# Mutating a minibinder against spermidine synthase

The target was spermidine synthase from Magnoliopsida, possibly a single domain of it.

Target sequence: MSREAHSLKIEQIIFQGKSLYQDIMVFQSSTYGKVLVLDGVIQCTERDEFAYQEMITHLPLCSIPNPKKVLVIGGGDGGVLREVSRHASVEQIDICEIDAMVVDVSKQFFPDMAVGYEDPRVTLHIGDENYSSF

Starting binder sequence: LVIIMARSGGALIIVVDDEGEHARKLLEIAREYLQSQRQGNSPEARRRRAELQEEAMKIYREFLREQ

Predicted complex (target, then binder):
Amino acid sequence: MSREAHSLKIEQIIFQGKSLYQDIMVFQSSTYGKVLVLDGVIQCTERDEFAYQEMITHLPLCSIPNPKKVLVIGGGDGGVLREVSRHASVEQIDICEIDAMVVDVSKQFFPDMAVGYEDPRVTLHIGDENYSSF
Amino acid sequence: LVIIMARSGGALIIVVDDEGEHARKLLEIAREYLQSQRQGNSPEARRRRAELQEEAMKIYREFLREQ
Repeated sequence: MSREAHSLKIEQIIFQGKSLYQDIMVFQSSTYGKVLVLDGVIQCTERDEFAYQEMITHLPLCSIPNPKKVLVIGGGDGGVLREVSRHASVEQIDICEIDAMVVDVSKQFFPDMAVGYEDPRVTLHIGDENYSSF
Repeated sequence: LVIIMARSGGALIIVVDDEGEHARKLLEIAREYLQSQRQGNSPEARRRRAELQEEAMKIYREFLREQ
């Protein structure tokens, strides 16, 4: 789980921008790799995101035999999608992310998370109205 | 249907493979969760999202008990 940024040392700011919804920063840390920050709150680091994404994804998916359809709310960095993609029974994955900049930043700077978007079962919905079609 | 709500500081993952009452309730919570992201990441907004996650977990536990 990520911690507040004051415990990590910033070696280099790689990206800094403002979307319609939030400030977005990516920085290179000395010991945690690249770090994604939204509105000043650390969301994930390259070093430890695997443990978080695996835990939050596999607990509920493994509690249901042969899950078929998955809806992800948020998670635009793609890490949850990557972990959901490991479940072969899943036939359809929909993700609703309000902030397109988060998706773009993740694809550019966090390819090991954004690989989740390469799964053909995934449909990305930008905004908050598209999930109502479920 | 499995619902995963990712947020700053965590995500909610809900596995529901039906169209029953639990799935309807979880989808309503998911809609509120997504719409709350328009309010940004203030402490108040983050608290509201945590409340929604807890409500969803209660419904999910009820669903599991009935399986």

All structures and changes in binding described here were predicted by computation, and none was measured.

## The first helix and its surroundings

The first variant combined G to F at position 10 with L to W at position 34. Binder G10 had a backbone hydrogen bond to target Y52, and L34 lay against target I73, C96, D128 and Y131. The pair was predicted to hurt binding, so the starting design remained the template, the best design so far on which each variant was built. The variant could not be placed reliably, which left crowding by two large aromatic rings as only a guess.

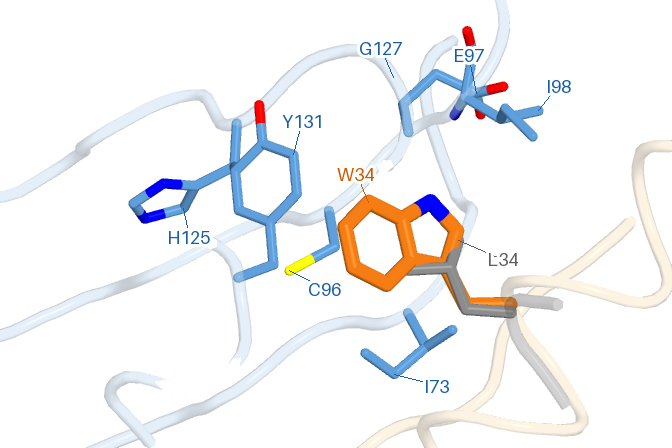
L to W at position 34, with the old side chain gray, the new one orange, and target residues including I73, C96, I98 and Y131 blue. Each close-up shows one of several predicted models, with close polar atoms joined by dashes; the discussion ignores those that don't recur across predictions.

Next came R to Q at position 31 and L to I at position 64. Binder R31 leaned on target Y131 and hydrogen bonded to it, while L64 only grazed target S63. This was likely a setback. Q31 held no steady contact and position 64 behaved as before, suggesting that the lost grip on Y131 mattered more.

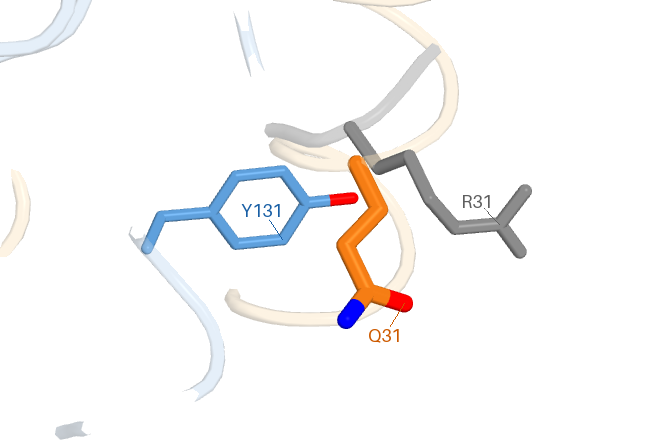
R to Q at position 31, beside target Y131.

R to K at position 31, the same Y131 contact, was then paired with R to F at position 7, where arginine had brushed target Q43. Predicted binding was impaired. No dependable pose emerged to explain why, although keeping a positive charge at 31 was evidently not enough in this combination.

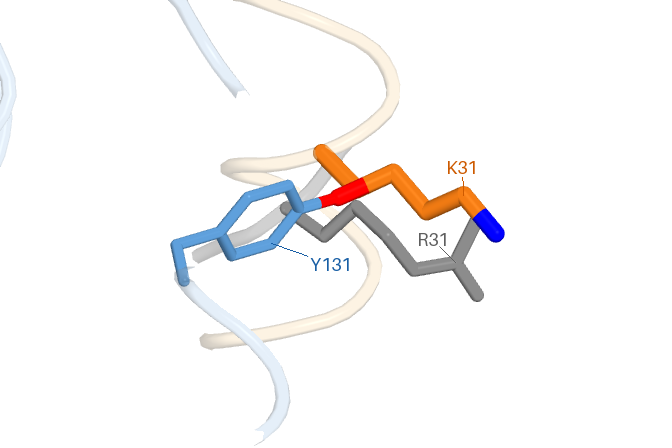
R to K at position 31, beside target Y131.

Another variant carried V to L at position 16, L to E at position 34 and Y to Q at position 60. Binder V16 had no steady contact, L34 occupied the patch around target I73, and Y60 hydrogen bonded to target S63. In the prediction, these mutations helped binding greatly, and the variant became the template.

The binder shifted. L16 paired its backbone with target K69 and packed against K69 and L71. E34 met target I98 and hydrogen bonded to Y131, despite the like charge of nearby D128. Q60 kept the S63 bond and added one to the backbone of target P60. Better strand pairing and new polar contacts plausibly both contributed, but no mutation could be credited alone.

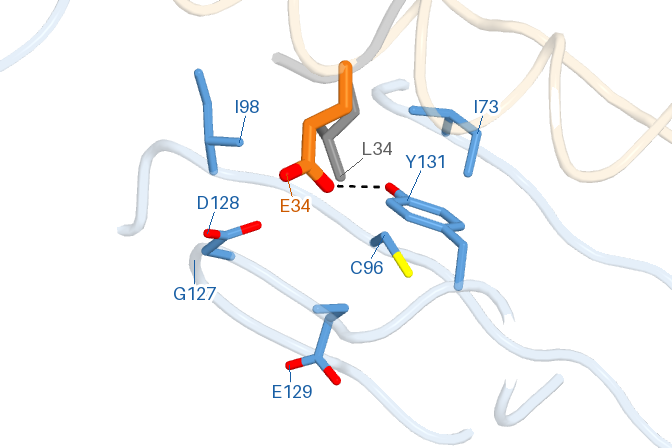
L to E at position 34, with target I73, I98, D128 and Y131.

L to K at position 27, E to D at position 34 and L to R at position 64 followed. Binder L27 skimmed target L71, Y131 and F134, E34 engaged target I98 and Y131, and L64 rested on target S63 and P65. The set was likely a wash and was not kept. D34 retained the Y131 hydrogen bond, suggesting that a shorter acid could serve. K27 bonded to the backbone of target F134, but losses elsewhere, including binder Q60's bond to S63, may have offset that.

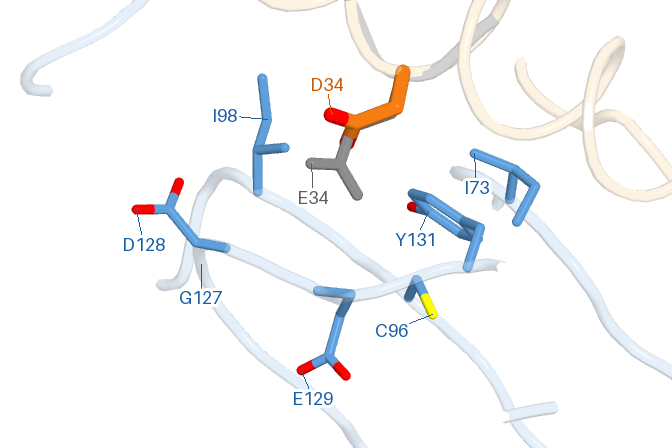
E to D at position 34, with target I98, D128 and Y131.

R to Y at position 7 was tried with E to K at position 34. In this template, R7 formed a salt bridge with target D48, and E34 bonded to target Y131. Modelled binding was severely impaired. Y7 only grazed target I42 and Q43, while K34 touched Y131 without the hydrogen bond. Lysine might have seemed a natural partner for target D128, but no salt bridge appeared, and the lost polar interactions probably explained the drop.

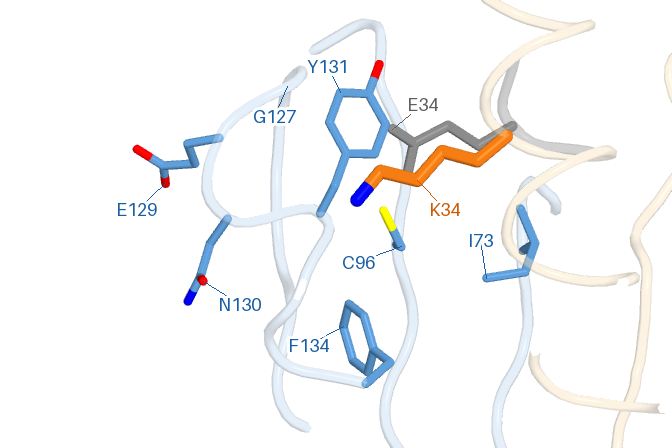
E to K at position 34, with target I73, E129 and Y131.

## The binder strand and its flanking loops

A to F at position 11 went in with L to F at position 12. Binder A11 lightly touched target V72 through G75 and V80, while L12 packed against target I73 and paired with its backbone. The computed effect was to hurt binding badly. The binder moved, both phenylalanines ended up by target Y52, and binder I14 lost its backbone bond to target L71. The rings were probably too bulky to let the strand lie in place.

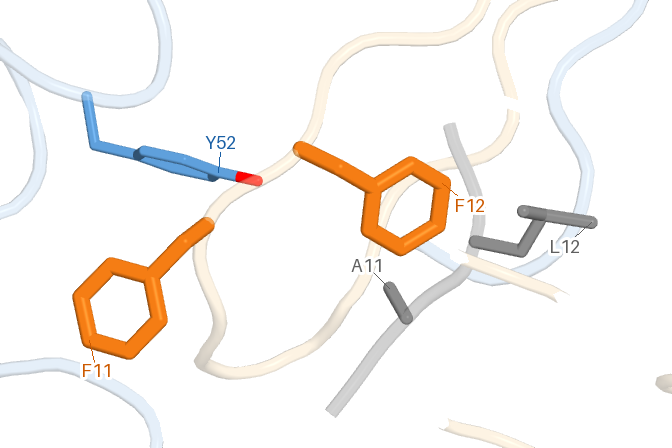
A to F at position 11 and L to F at position 12 near target Y52, with the old binder laid onto the new pose.

The next variant had I to M at position 13 and Q to Y at position 60. Binder I13 sat among target I56, P60, V72 and V80, and Q60 bonded to target P60 and S63. This was likely a major setback. M13 exchanged target I56 and V72 for T57 and V70, Y60 kept only the S63 bond, and binder M57 came off target L59 and P60. Either a poorer fit of unbranched methionine or a tyrosine displacing the second helix could have been responsible.

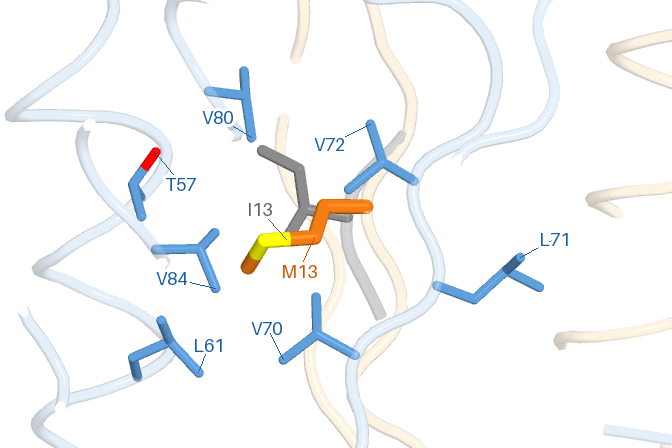
I to M at position 13, with target T57, V70, V72 and V80.

L to V at position 1, I to R at position 13 and E to L at position 34 were combined. Binder L1 contacted target I10 and M25, I13 filled its hydrophobic site, and E34 bonded to target Y131. Binding-wise, the variant was predicted to be heavily impaired. The pose changed, R13 kept only target I56, and binder positions 12 and 14 lost their backbone pairing. A charge in a greasy site was the obvious suspect, though L34 also gave up the Y131 bond.

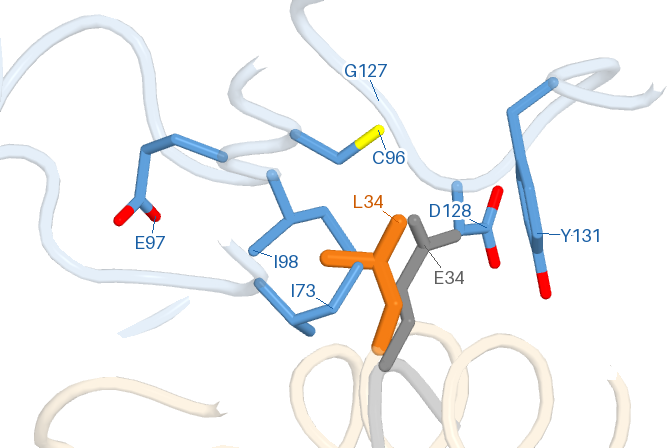
E to L at position 34, with target I73, C96, D128 and Y131.

G to D at position 10 accompanied L to V at position 16. Binder G10 brushed target Y52 and G75, and L16 held target K69 and L71. Together they hurt predicted binding sharply. In the shifted pose, D10 only grazed Y52, V16 had no steady partner, and binder D17 left target P67. Valine had also been idle in the starting design, suggesting that leucine's extra reach anchored this end of the strand, though the aspartate may have shared the blame.

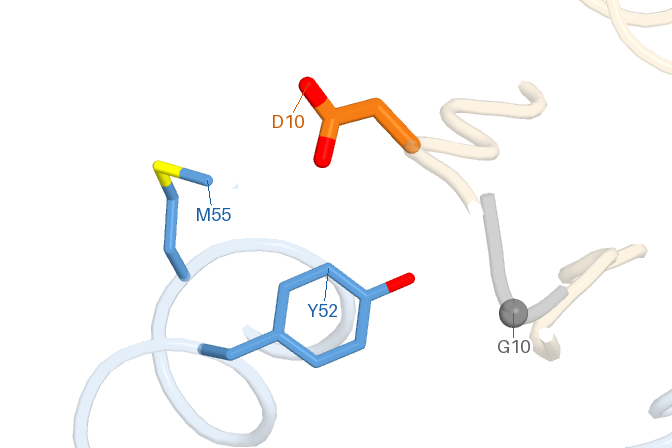
G to D at position 10 near target Y52 and M55, with the old binder laid onto the new pose.

Then came G to P at position 9 and I to L at position 14. Binder G9 hardly touched target Y52, while I14 met target L71 through both backbone and side chain. This was likely an improvement, and it became the template. P9 packed against Y52 and made a backbone hydrogen bond to it, L14 preserved the L71 contacts, and the binder's N-terminus gained backbone pairing with target L8 and I10. Proline may have stiffened the loop usefully, but its effect was not separated from the leucine's.

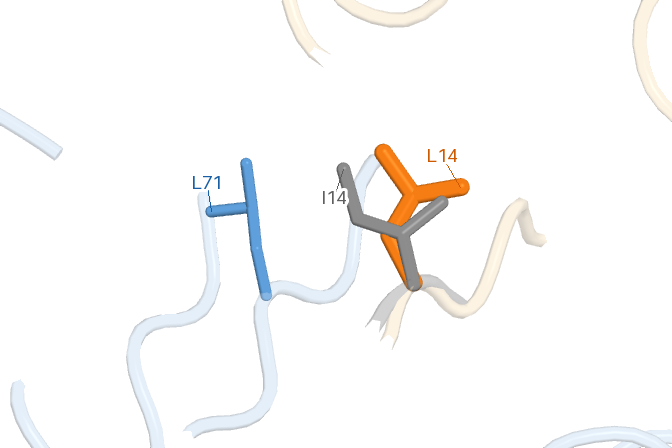
I to L at position 14, beside target L71.

L to V at position 1 was paired with A to I at position 11. Binder L1 had a backbone bond to target I10, and A11 sat lightly by target I56, V72 through G75, and V80. Predicted binding was impaired. I11 packed against I56, G75 and V80, but V1 lost its backbone bond and binder residues 6 to 8 let go of target I42. The larger side chain may have gained its contacts at the expense of the surrounding fit.

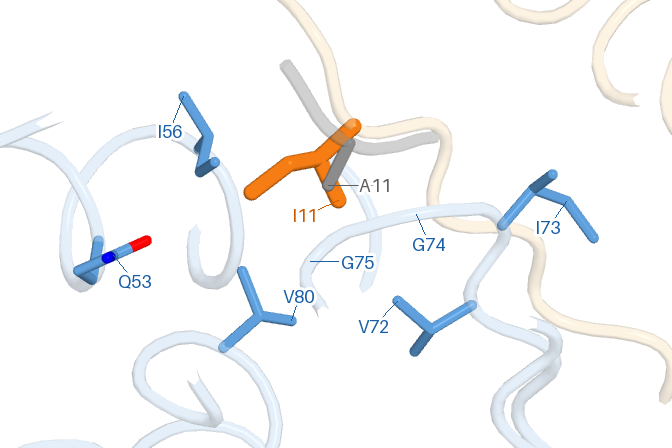
A to I at position 11, with target I56, G75 and V80.

## The helices and the rim of the interface

L to V at position 27 came with R to K at position 46. Binder L27 had faint contacts with target L71, Y131 and F134, and R46 lay on target V41. In the model, the pair hurt binding. V27 settled against Y131, but K46 scarcely reached V41, and binder M5 lost target V37. The shorter lysine may have loosened that edge, although the contacts did not single out a cause.

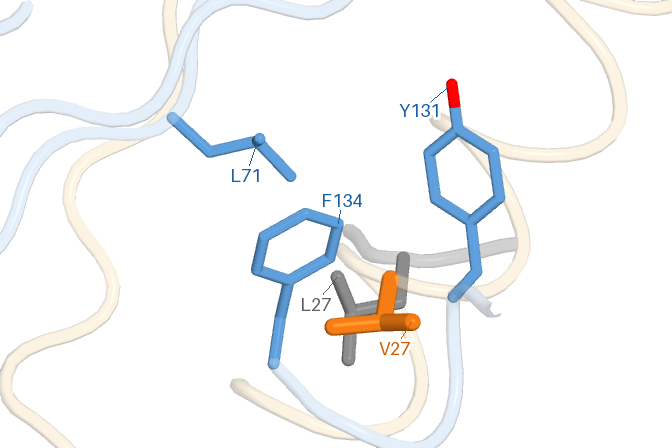
L to V at position 27, with target L71, Y131 and F134.

Another variant combined I to V at position 3, A to D at position 11 and D to W at position 17. Binder I3 engaged target L8 and I10, A11 faced a largely nonpolar surface, and D17 touched target P67 and bonded to the backbone of K68 and K69. This was likely a large setback. The binder shifted, V3 lost steady contact, D11 only brushed target Y52, and W17 lay against target K69, D94 and F134. The cost of burying an acid at 11 and the loss of D17's bonds were both plausible causes.

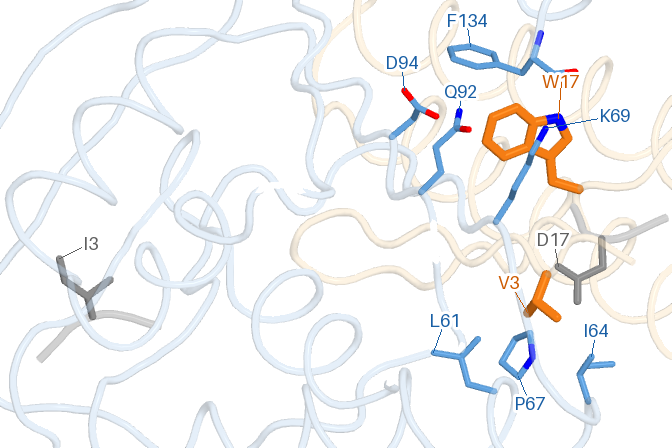
D to W at position 17 and I to V at position 3, with target P67, K69, D94 and F134 and the old binder laid onto the new pose.

Y to F at position 33 was tried with L to G at position 64. Binder Y33 rested on target I73, while L64 skimmed target S63 and P65. Binding-wise, the variant was predicted to be improved, and it became the template. F33 stayed on I73, G64 grazed target S63 and I64, and binder Q67 gained target P65. Residues 6 to 8 again lost target I42, so those contacts appeared dispensable. Removing the hydroxyl may have suited the nonpolar I73, or glycine may have freed the binder's tail, but the contacts did not settle it.

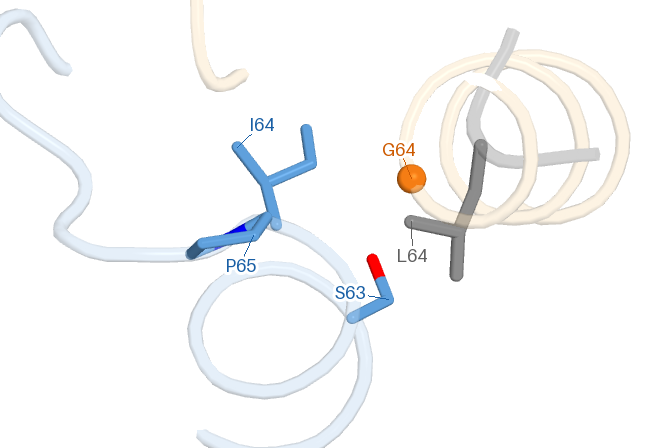
L to G at position 64, with target S63, I64 and P65.

## The hydrophobic site and the Y131 patch

I to L at position 3, I to V at position 13 and N to Q at position 41 went in together. Binder I3 brushed target H6 and I42, I13 contacted target I56, P60 and V80, and N41 hydrogen bonded to target Q22 and D39. They neither helped nor hurt predicted binding, so the template stayed. L3 found target F27, V13 swapped target I56 for T57, and Q41 traded its hydrogen bonds for packing against target D39 and V41. These exchanges may have roughly balanced.

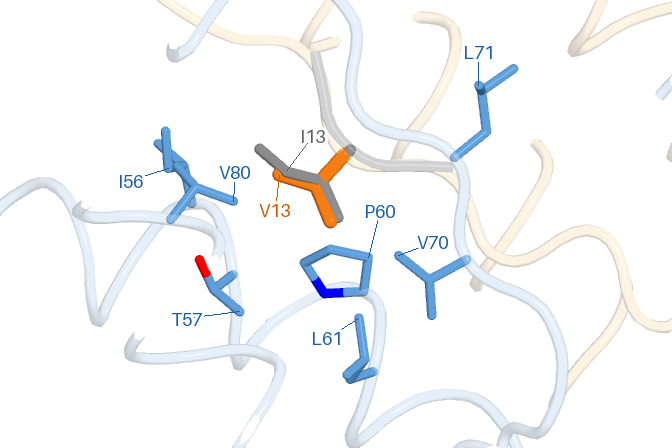
I to V at position 13, with target I56, T57, P60 and V80.

I to V at position 13 was also combined with G to S at position 10 and F to Y at position 63. Binder I13 sat as before, G10 paired with the backbone of target G75, and F63 lay on target I64. This was likely a wash and was not carried forward. S10 and Y63 preserved those contacts, and V13 again met target T57, P60 and V80, supporting the idea that the site tolerated a smaller branched side chain.

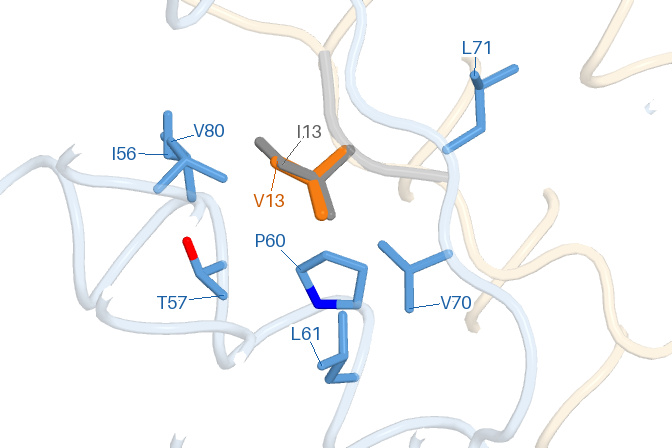
I to V at position 13, among target I56, T57, P60 and V80.

E to L at position 34 was paired with G to A at position 64. Binder E34 touched target I98 and bonded to Y131, while G64 lightly met target S63 and I64. Computed binding was impaired. L34 packed against target I73 and Y131 without the hydrogen bond, and A64 only grazed S63. Binder R38 also lost target Y21, and Q67 lost target P65. Either a weaker polar network or a less flexible tail could have accounted for the result.

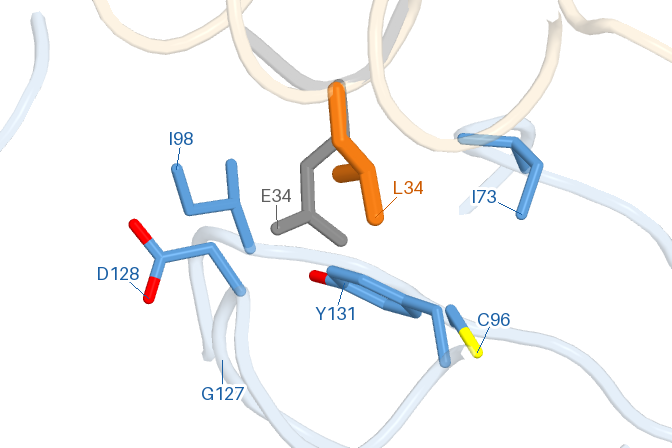
E to L at position 34, with target I73, I98, D128 and Y131.

## The interface as a whole

The best design overall was the template that introduced F33 and G64, and it also carried P9, L14, L16, E34 and Q60. It was predicted to bind far better than the start, with a confidently modelled interface.

Final binder sequence: LVIIMARSPGALILVLDDEGEHARKLLEIAREFEQSQRQGNSPEARRRRAELQEEAMKIQREFGREQ

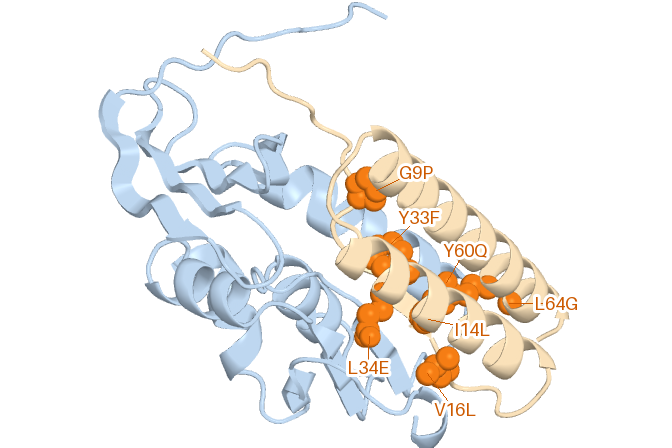
The final complex, with the target pale blue, the binder pale orange, and side chains that differ from the start as orange spheres.

The predictions favored a binder strand whose backbone paired with target I73, L71 and K69 through leucines at positions 12, 14 and 16. Around these, they favored a small alanine at 11, isoleucine or valine at 13 facing target P60 and V80, and aspartate at 17 to bond with the target backbone. Proline at 9 accompanied a gain, and serine was tolerated at 10.

On the binder's first helix, they favored arginine at 31 and a hydrogen-bonding acid at 34 against target Y131, with F33 on target I73 and R38 bridging to target D128. On the second, the preferred design had R46 on target V41, M57 on target L59 and P60, glutamine at 60 and glycine at 64.

The changes they argued against were bulk or charge at 11, an aromatic ring at 12, methionine or arginine at 13, valine at 16, and leucine, tryptophan or lysine at 34. Since every variant carried several mutations, each preference remained an inference, but most of the largest predicted losses came with the binder shifting and giving up contacts along its strand.